User: What surface does this 70-residue minibinder cover on its target, the bacillithiol system redox-active protein YtxJ from Bacillota?

Target: MARAEVIRVQTPGDVDRLLALSAQQPVFLFKHSTTCPISHQAHREWQAYLADPPPGVAHALVRVREERALSLALARRLGVAHASPQAILFRDGRPLWHASHGAITREALRRAALRHGAGP

Starting binder: DDVEFDLDDPDDRRAIRRFARRLLRLIKRLARKTGDVEGAYRIYSKVHDMVDSRREEKRVLRKLERILRQ

Reply: It covers the target's loop residues S33 to C36, V64 to E66, H82 to S84 and H101, along with helical P37, I38, R68 and L72. All structures and binding effects here are computed rather than measured, and may be mistaken.

User: Binder S45, in helix 2, touches target A83 and hydrogen-bonds to H101 and the S84 backbone. How does S45->D compare with the start in affinity?

Reply: It is predicted to far outperform it, and becomes the baseline. Aspartate keeps the same partners, so its charged carboxylate may simply accept stronger hydrogen bonds. Elsewhere, binder R21 reaches target P37, binder H48 switches its hydrogen bond from target T35 to S33, and binder Y41 loses its backbone bond to target H101.

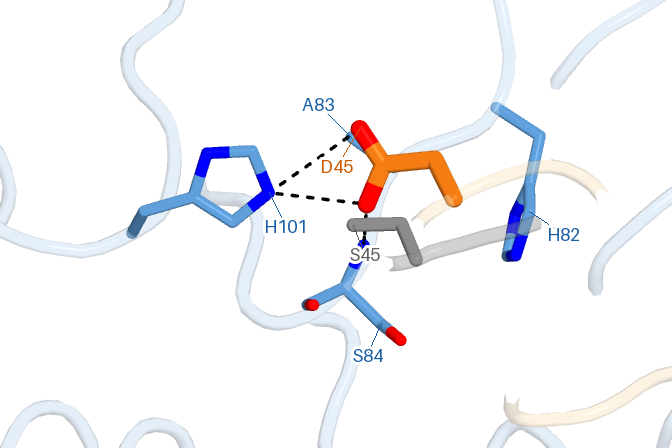
S45->D beside target H82, A83, S84 and H101, with the old side chain gray, the new one orange and target residues blue. Throughout, dashed lines are the polar contacts of just the one model drawn; the description keeps to bonds found in a majority of the models.

User: Binder loop residue F5 grazes target R65, and R17 in helix 1 rests on target T35. How would you describe the impact of F5->N + R17->L?

Reply: Strongly negative, most likely. No reliable bound arrangement emerges, so neither mutation can be singled out.

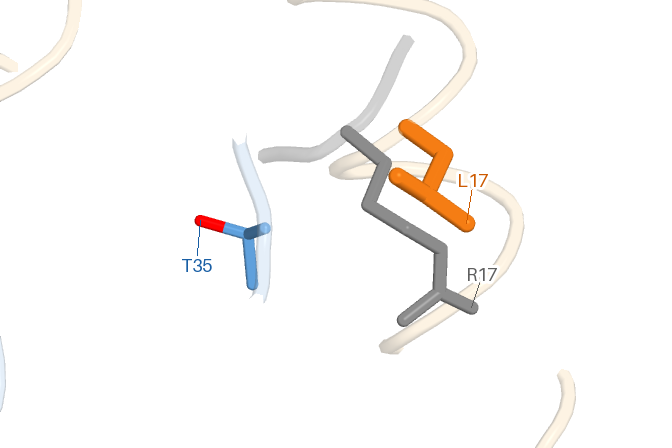
R17->L, shown with target T35.

User: Binder I16, in helix 1, lies against target T35 and R65, while D45 bonds to target S84 and H101. Does I16->Y + D45->M bind more tightly?

Reply: No, predicted binding is much weaker, with no dependable placement. Methionine cannot reproduce the carboxylate's hydrogen bonds and tyrosine may crowd its neighbors; either could be responsible.

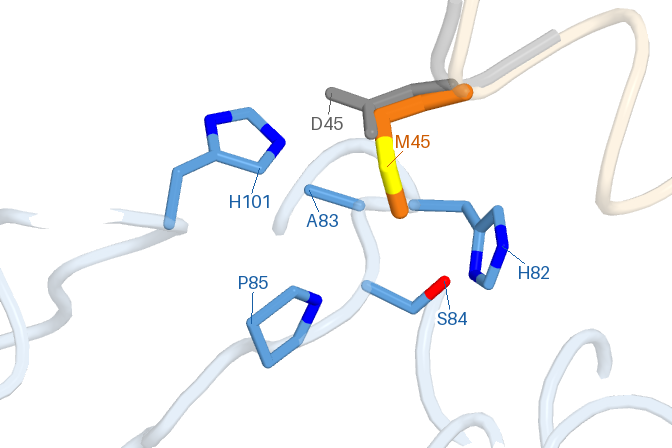
D45->M laid onto the earlier design's pose, with target H82, A83, S84, P85 and H101.

User: Binder R21, in helix 1, touches target P37. Binder loop residue D49 contacts target V64 and hydrogen-bonds to H82, S84 and, through its backbone, R68. R21->K + D49->E: good idea or bad?

Reply: Bad idea; modelled binding drops sharply. K21 still touches target P37, but E49 loses the bonds to target H82 and S84 and merely leans on V64 and H82, keeping its backbone bond. Both charges are preserved, which suggests that glutamate's extra length misplaces the carboxylate.

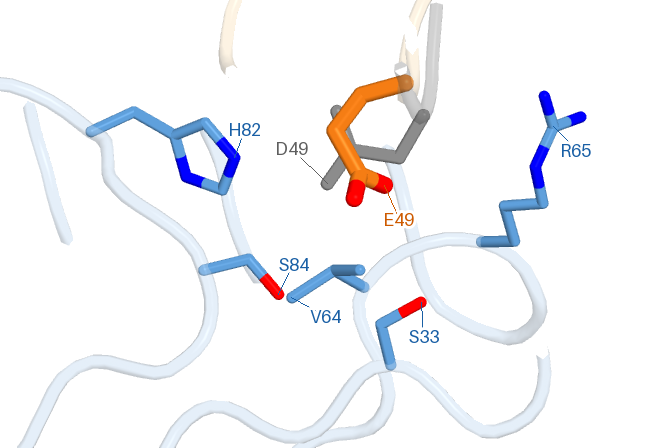
D49->E among target S33, V64, R65, H82 and S84.

User: Binder R17 touches target T35, while binder L64, in helix 3, has no lasting target contact. After R17->E + L64->V, does the binder attach better?

Reply: Yes, it is expected to attach better, and both mutations enter the baseline. E17 still touches target T35 and the new valine makes no steady contact, so the contacts leave the gain unexplained.

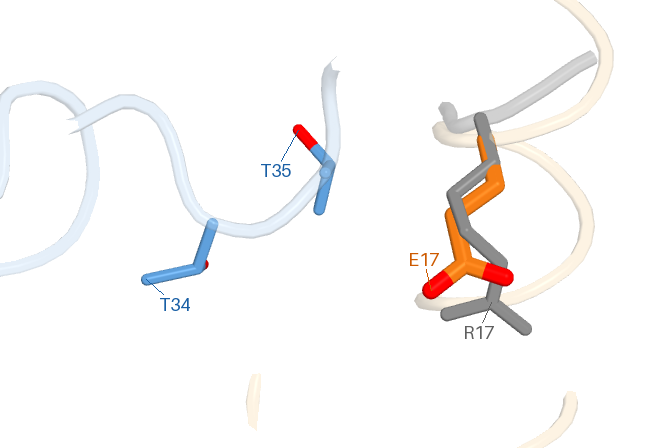
R17->E beside target T34 and T35.

User: Binder D45 bonds to target S84 and H101, and loop residue M50 rests on target R68 and L72. Does D45->S + M50->F make a weaker binder?

Reply: Yes, weaker by prediction. F50 adds contact with target H82, and S45 keeps aspartate's partners, while other contacts shift and binder R21 leaves target P37. Since aspartate alone helps so much at 45, reversing it probably explains the loss.

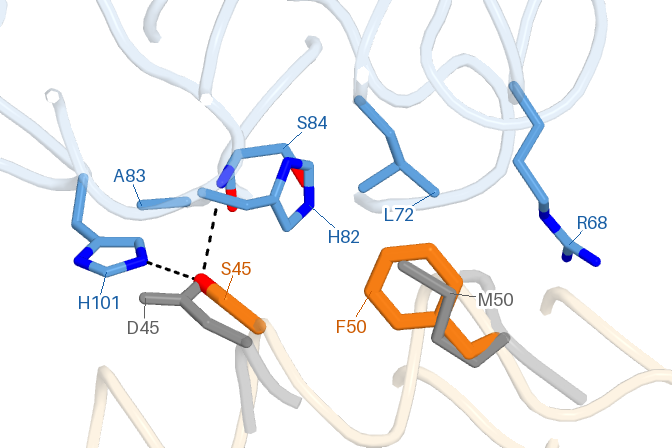
D45->S + M50->F with target R68, L72, H82, A83, S84 and H101.

User: Binder M50 touches target R68 and L72, whereas its loop neighbor S53 has no steady partner. How does M50->F + S53->T compare with the baseline?

Reply: It comes out ahead in computed affinity and becomes the baseline. F50 again reaches target H82. Binder H48 trades target S33 for a bond to the S84 backbone, D49 picks up target S33, and D52 gains a salt bridge to target R65. The aromatic ring plausibly seats this loop better, though threonine may contribute.

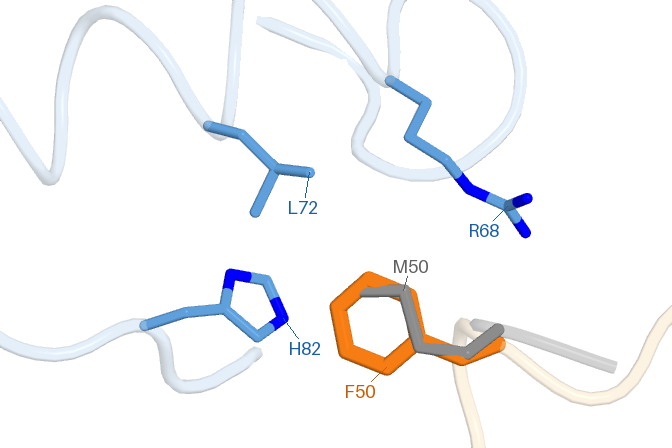
M50->F against target R68, L72 and H82.

User: In that binder loop, the V51 backbone bonds to target R65, and D52 forms salt bridges with target R65 and R68. What is the impact of V51->W + D52->W?

Reply: Very negative, most likely, and no convincing complex forms in the prediction. Two bulky rings may distort the loop while removing the charge that complements the arginines.

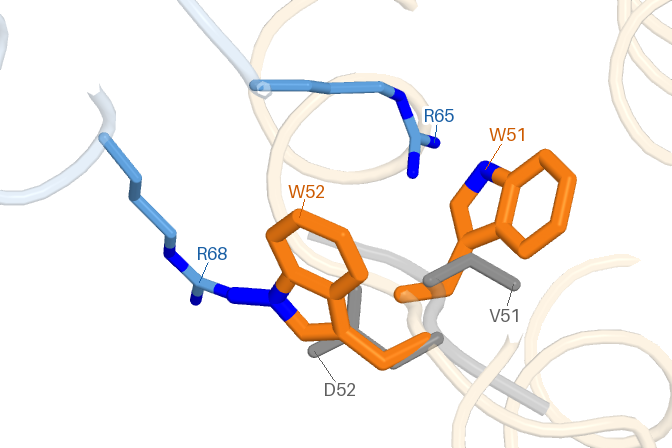
V51->W + D52->W with target R65 and R68.

User: Binder D49 now hydrogen-bonds to target S33, H82 and S84, and D52 pairs with target R65 and R68. Does D49->Q + D52->M bind more tightly?

Reply: No, modelled binding is far weaker. Q49 touches target L72 and H82 but hydrogen-bonds only to H82, and M52 just brushes the arginines. Binder H48 also loses target S84. Removing both carboxylates probably loosens the loop's polar network, with each mutation's share unknown.

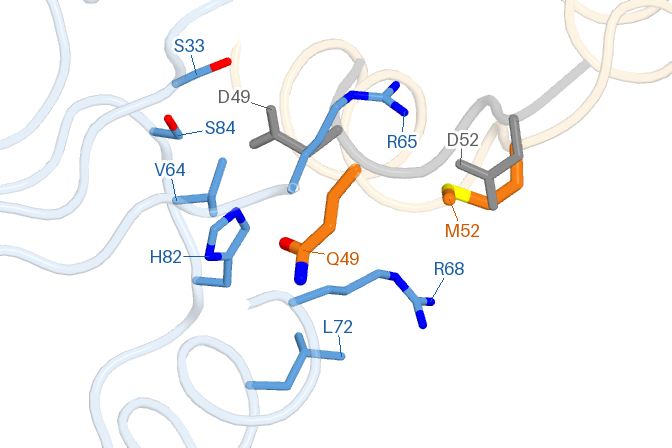
D49->Q + D52->M among target S33, V64, R65, R68, L72, H82 and S84.

User: Binder Y41, in helix 2, lies against target H101. Y41->M: good idea or bad?

Reply: Bad idea; predicted binding falls steeply, and the binder has no trustworthy position. A flat aromatic ring may support the histidine in a way that flexible methionine cannot.

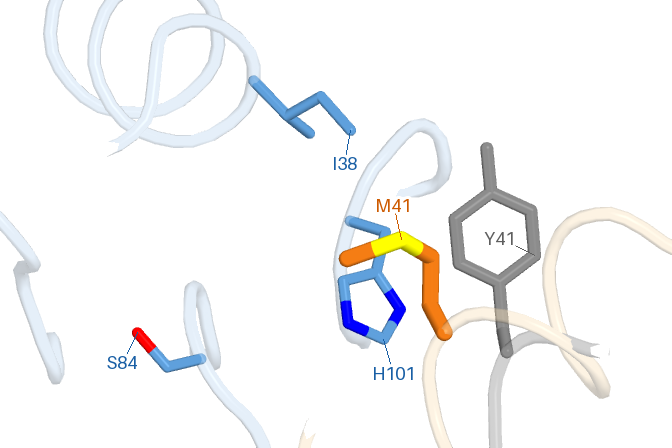
Y41->M with target I38, S84 and H101.

User: Binder D49 holds target S33, H82 and S84 by hydrogen bonds. Does the binder attach better after D49->Y alone?

Reply: No, it is expected to attach far less well. Tyrosine touches target V64, R68, L72 and H82 and bonds to the V64 and R68 backbones, but gives up aspartate's side-chain bonds. Binder I16 also loses target R65, and Y44 loses target I38. Broader contact apparently cannot replace a small, well-placed carboxylate.

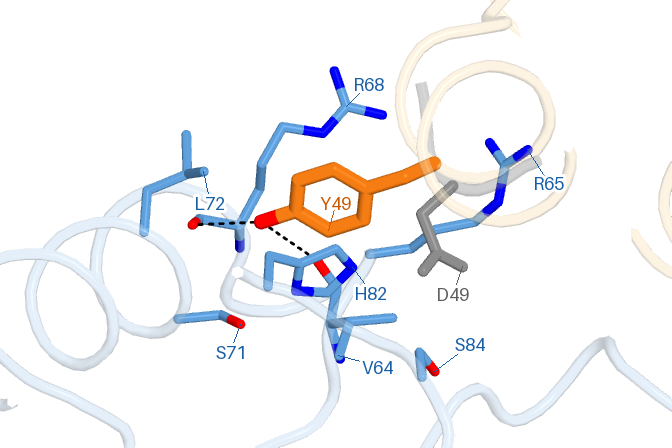
D49->Y among target V64, R65, R68, S71, L72, H82 and S84.

User: Binder loop residue H48 touches target C36 and bonds to S84, while D45 bonds to target S84 and H101. Does D45->H + H48->S weaken binding?

Reply: Yes, greatly, in the prediction. H45 retains target A83 and H101 but loses S84, and S48 keeps only its backbone bond to target R65. Both positions let go of target S84, a likely cause.

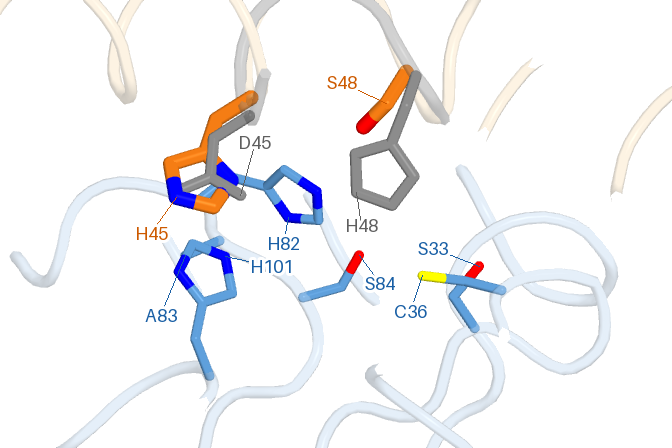
D45->H + H48->S with target S33, C36, H82, A83, S84 and H101.

User: Binder E17 rests on target T35. How does E17->V compare with the baseline?

Reply: Its predicted affinity falls far short, with no reliable docking. Valine branches close to the backbone and may destabilize helix 1, though there are no contacts to confirm that.

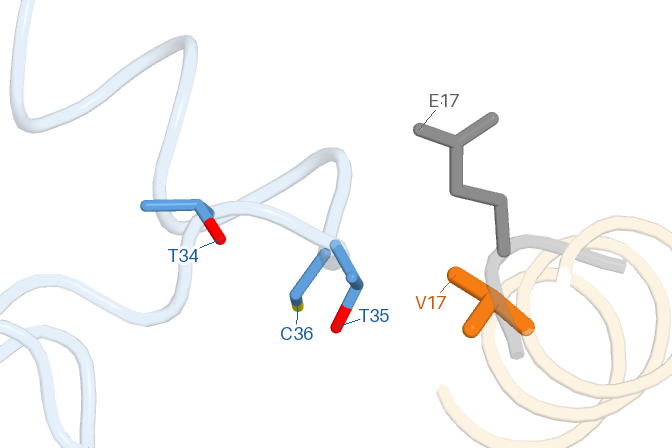
E17->V laid onto the earlier design's pose, with target T34, T35 and C36.

User: Binder loop residue L7 lies against target R65 and E66. How would you describe the impact of L7->E?

Reply: Strongly negative, most likely. Glutamate keeps both contacts and gains a salt bridge to target R65, but sits near negatively charged E66. Binder H48 also loses its bond to the target S84 backbone. Repulsion and the loss of a nonpolar side chain probably outweigh the new bridge.

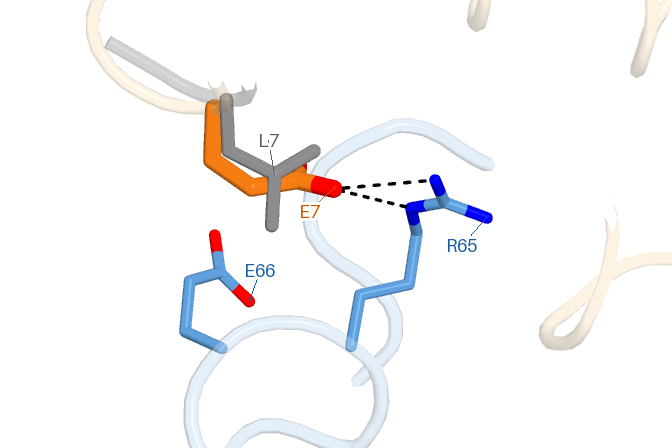
L7->E beside target R65 and E66.

User: Binder H48 touches target C36 and bonds to both the side chain and backbone of S84. Does H48->R bind more tightly?

Reply: No, computed binding is much weaker. Arginine only skims target S84, while binder D49 loses target S33 and Y44 loses target I38. As with serine, histidine's bonds vanish, suggesting that this spot suits a compact polar ring.

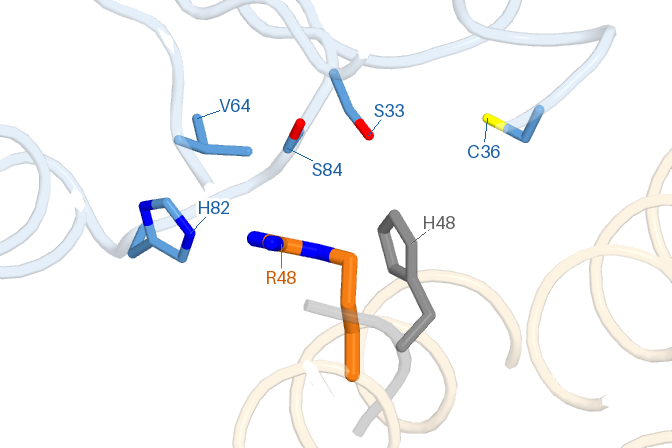
H48->R among target S33, C36, V64, H82 and S84.

User: In binder helix 1, E17 touches target T35, and A20 grazes target T35, C36 and P37. E17->L + A20->G: good idea or bad?

Reply: Bad idea; expected binding drops. L17 shifts to target C36 and P37, G20 has no lasting contact, and binder H48 loses its bonds to target S84. Glycine may loosen the helix, or leucine may shift its seating.

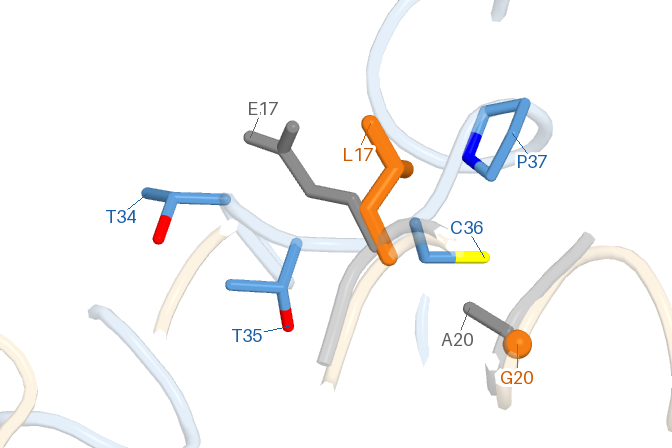
E17->L + A20->G with target T34, T35, C36 and P37.

User: Binder Y41 leans on target H101, and D49 bonds to target S33, H82 and S84. Does the binder attach better after Y41->V + D49->A?

Reply: No, it is predicted to attach much less well, with no credible complex. Both positions also suffer when mutated alone, so losing the ring and losing the carboxylate probably both matter.

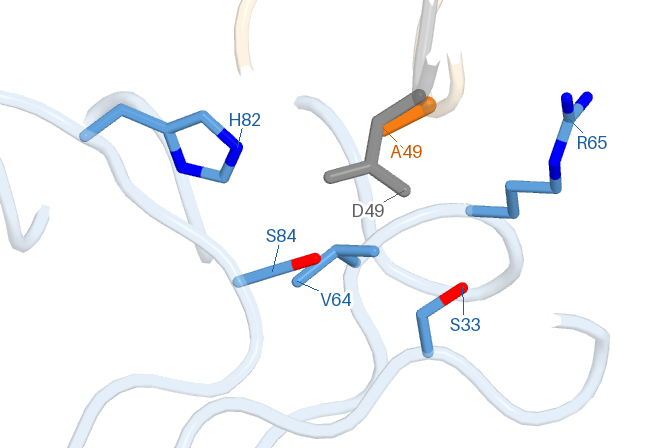
D49->A with target S33, V64, R65, H82 and S84.

User: Which design is best overall?

Reply: The one carrying R17->E + D45 from S45->D, together with M50->F + S53->T + L64->V. It has a confidently modelled interface and is predicted to bind far better than the start.

Its sequence: DDVEFDLDDPDDRRAIERFARRLLRLIKRLARKTGDVEGAYRIYDKVHDFVDTRREEKRVLRKVERILRQ

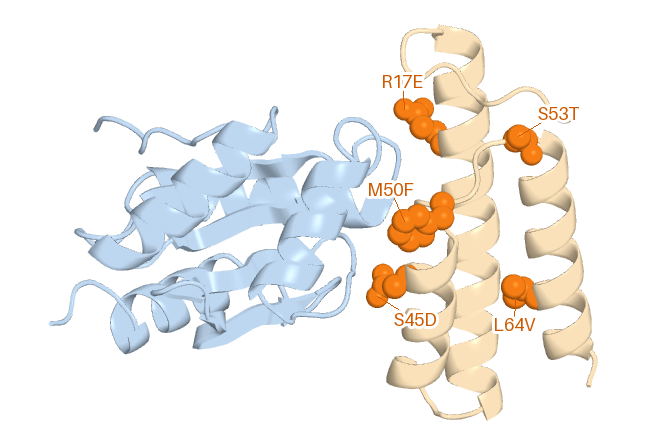
The whole final complex, with the target pale blue, the binder pale orange and side chains that differ from the start as orange spheres.

User: What does this target want from a binder?

Reply: The predictions favor a precisely fitted polar core of binder D45, H48 and D49, all hydrogen-bonding to target S84. D45 also reaches target H101 and is the only gain isolated by a single mutation. D49 also holds target S33 and H82, and no replacement tried preserves that network.

Around the core, they favor aromatic rings at binder 41, against target H101, and probably at 50, against target R68, L72 and H82. Binder 7 prefers leucine to glutamate beside target R65 and E66. Aspartate at binder 52 appears to suit target R65 and R68, although it is never mutated alone.

They disfavor resizing or neutralizing the core carboxylates, replacing H48, loading binder 51 and 52 with bulky rings, and putting valine at 17 or, less certainly, glycine at 20 in helix 1. An extra contact or salt bridge is a poor trade when it disturbs the core's hydrogen bonds or brings like charges together.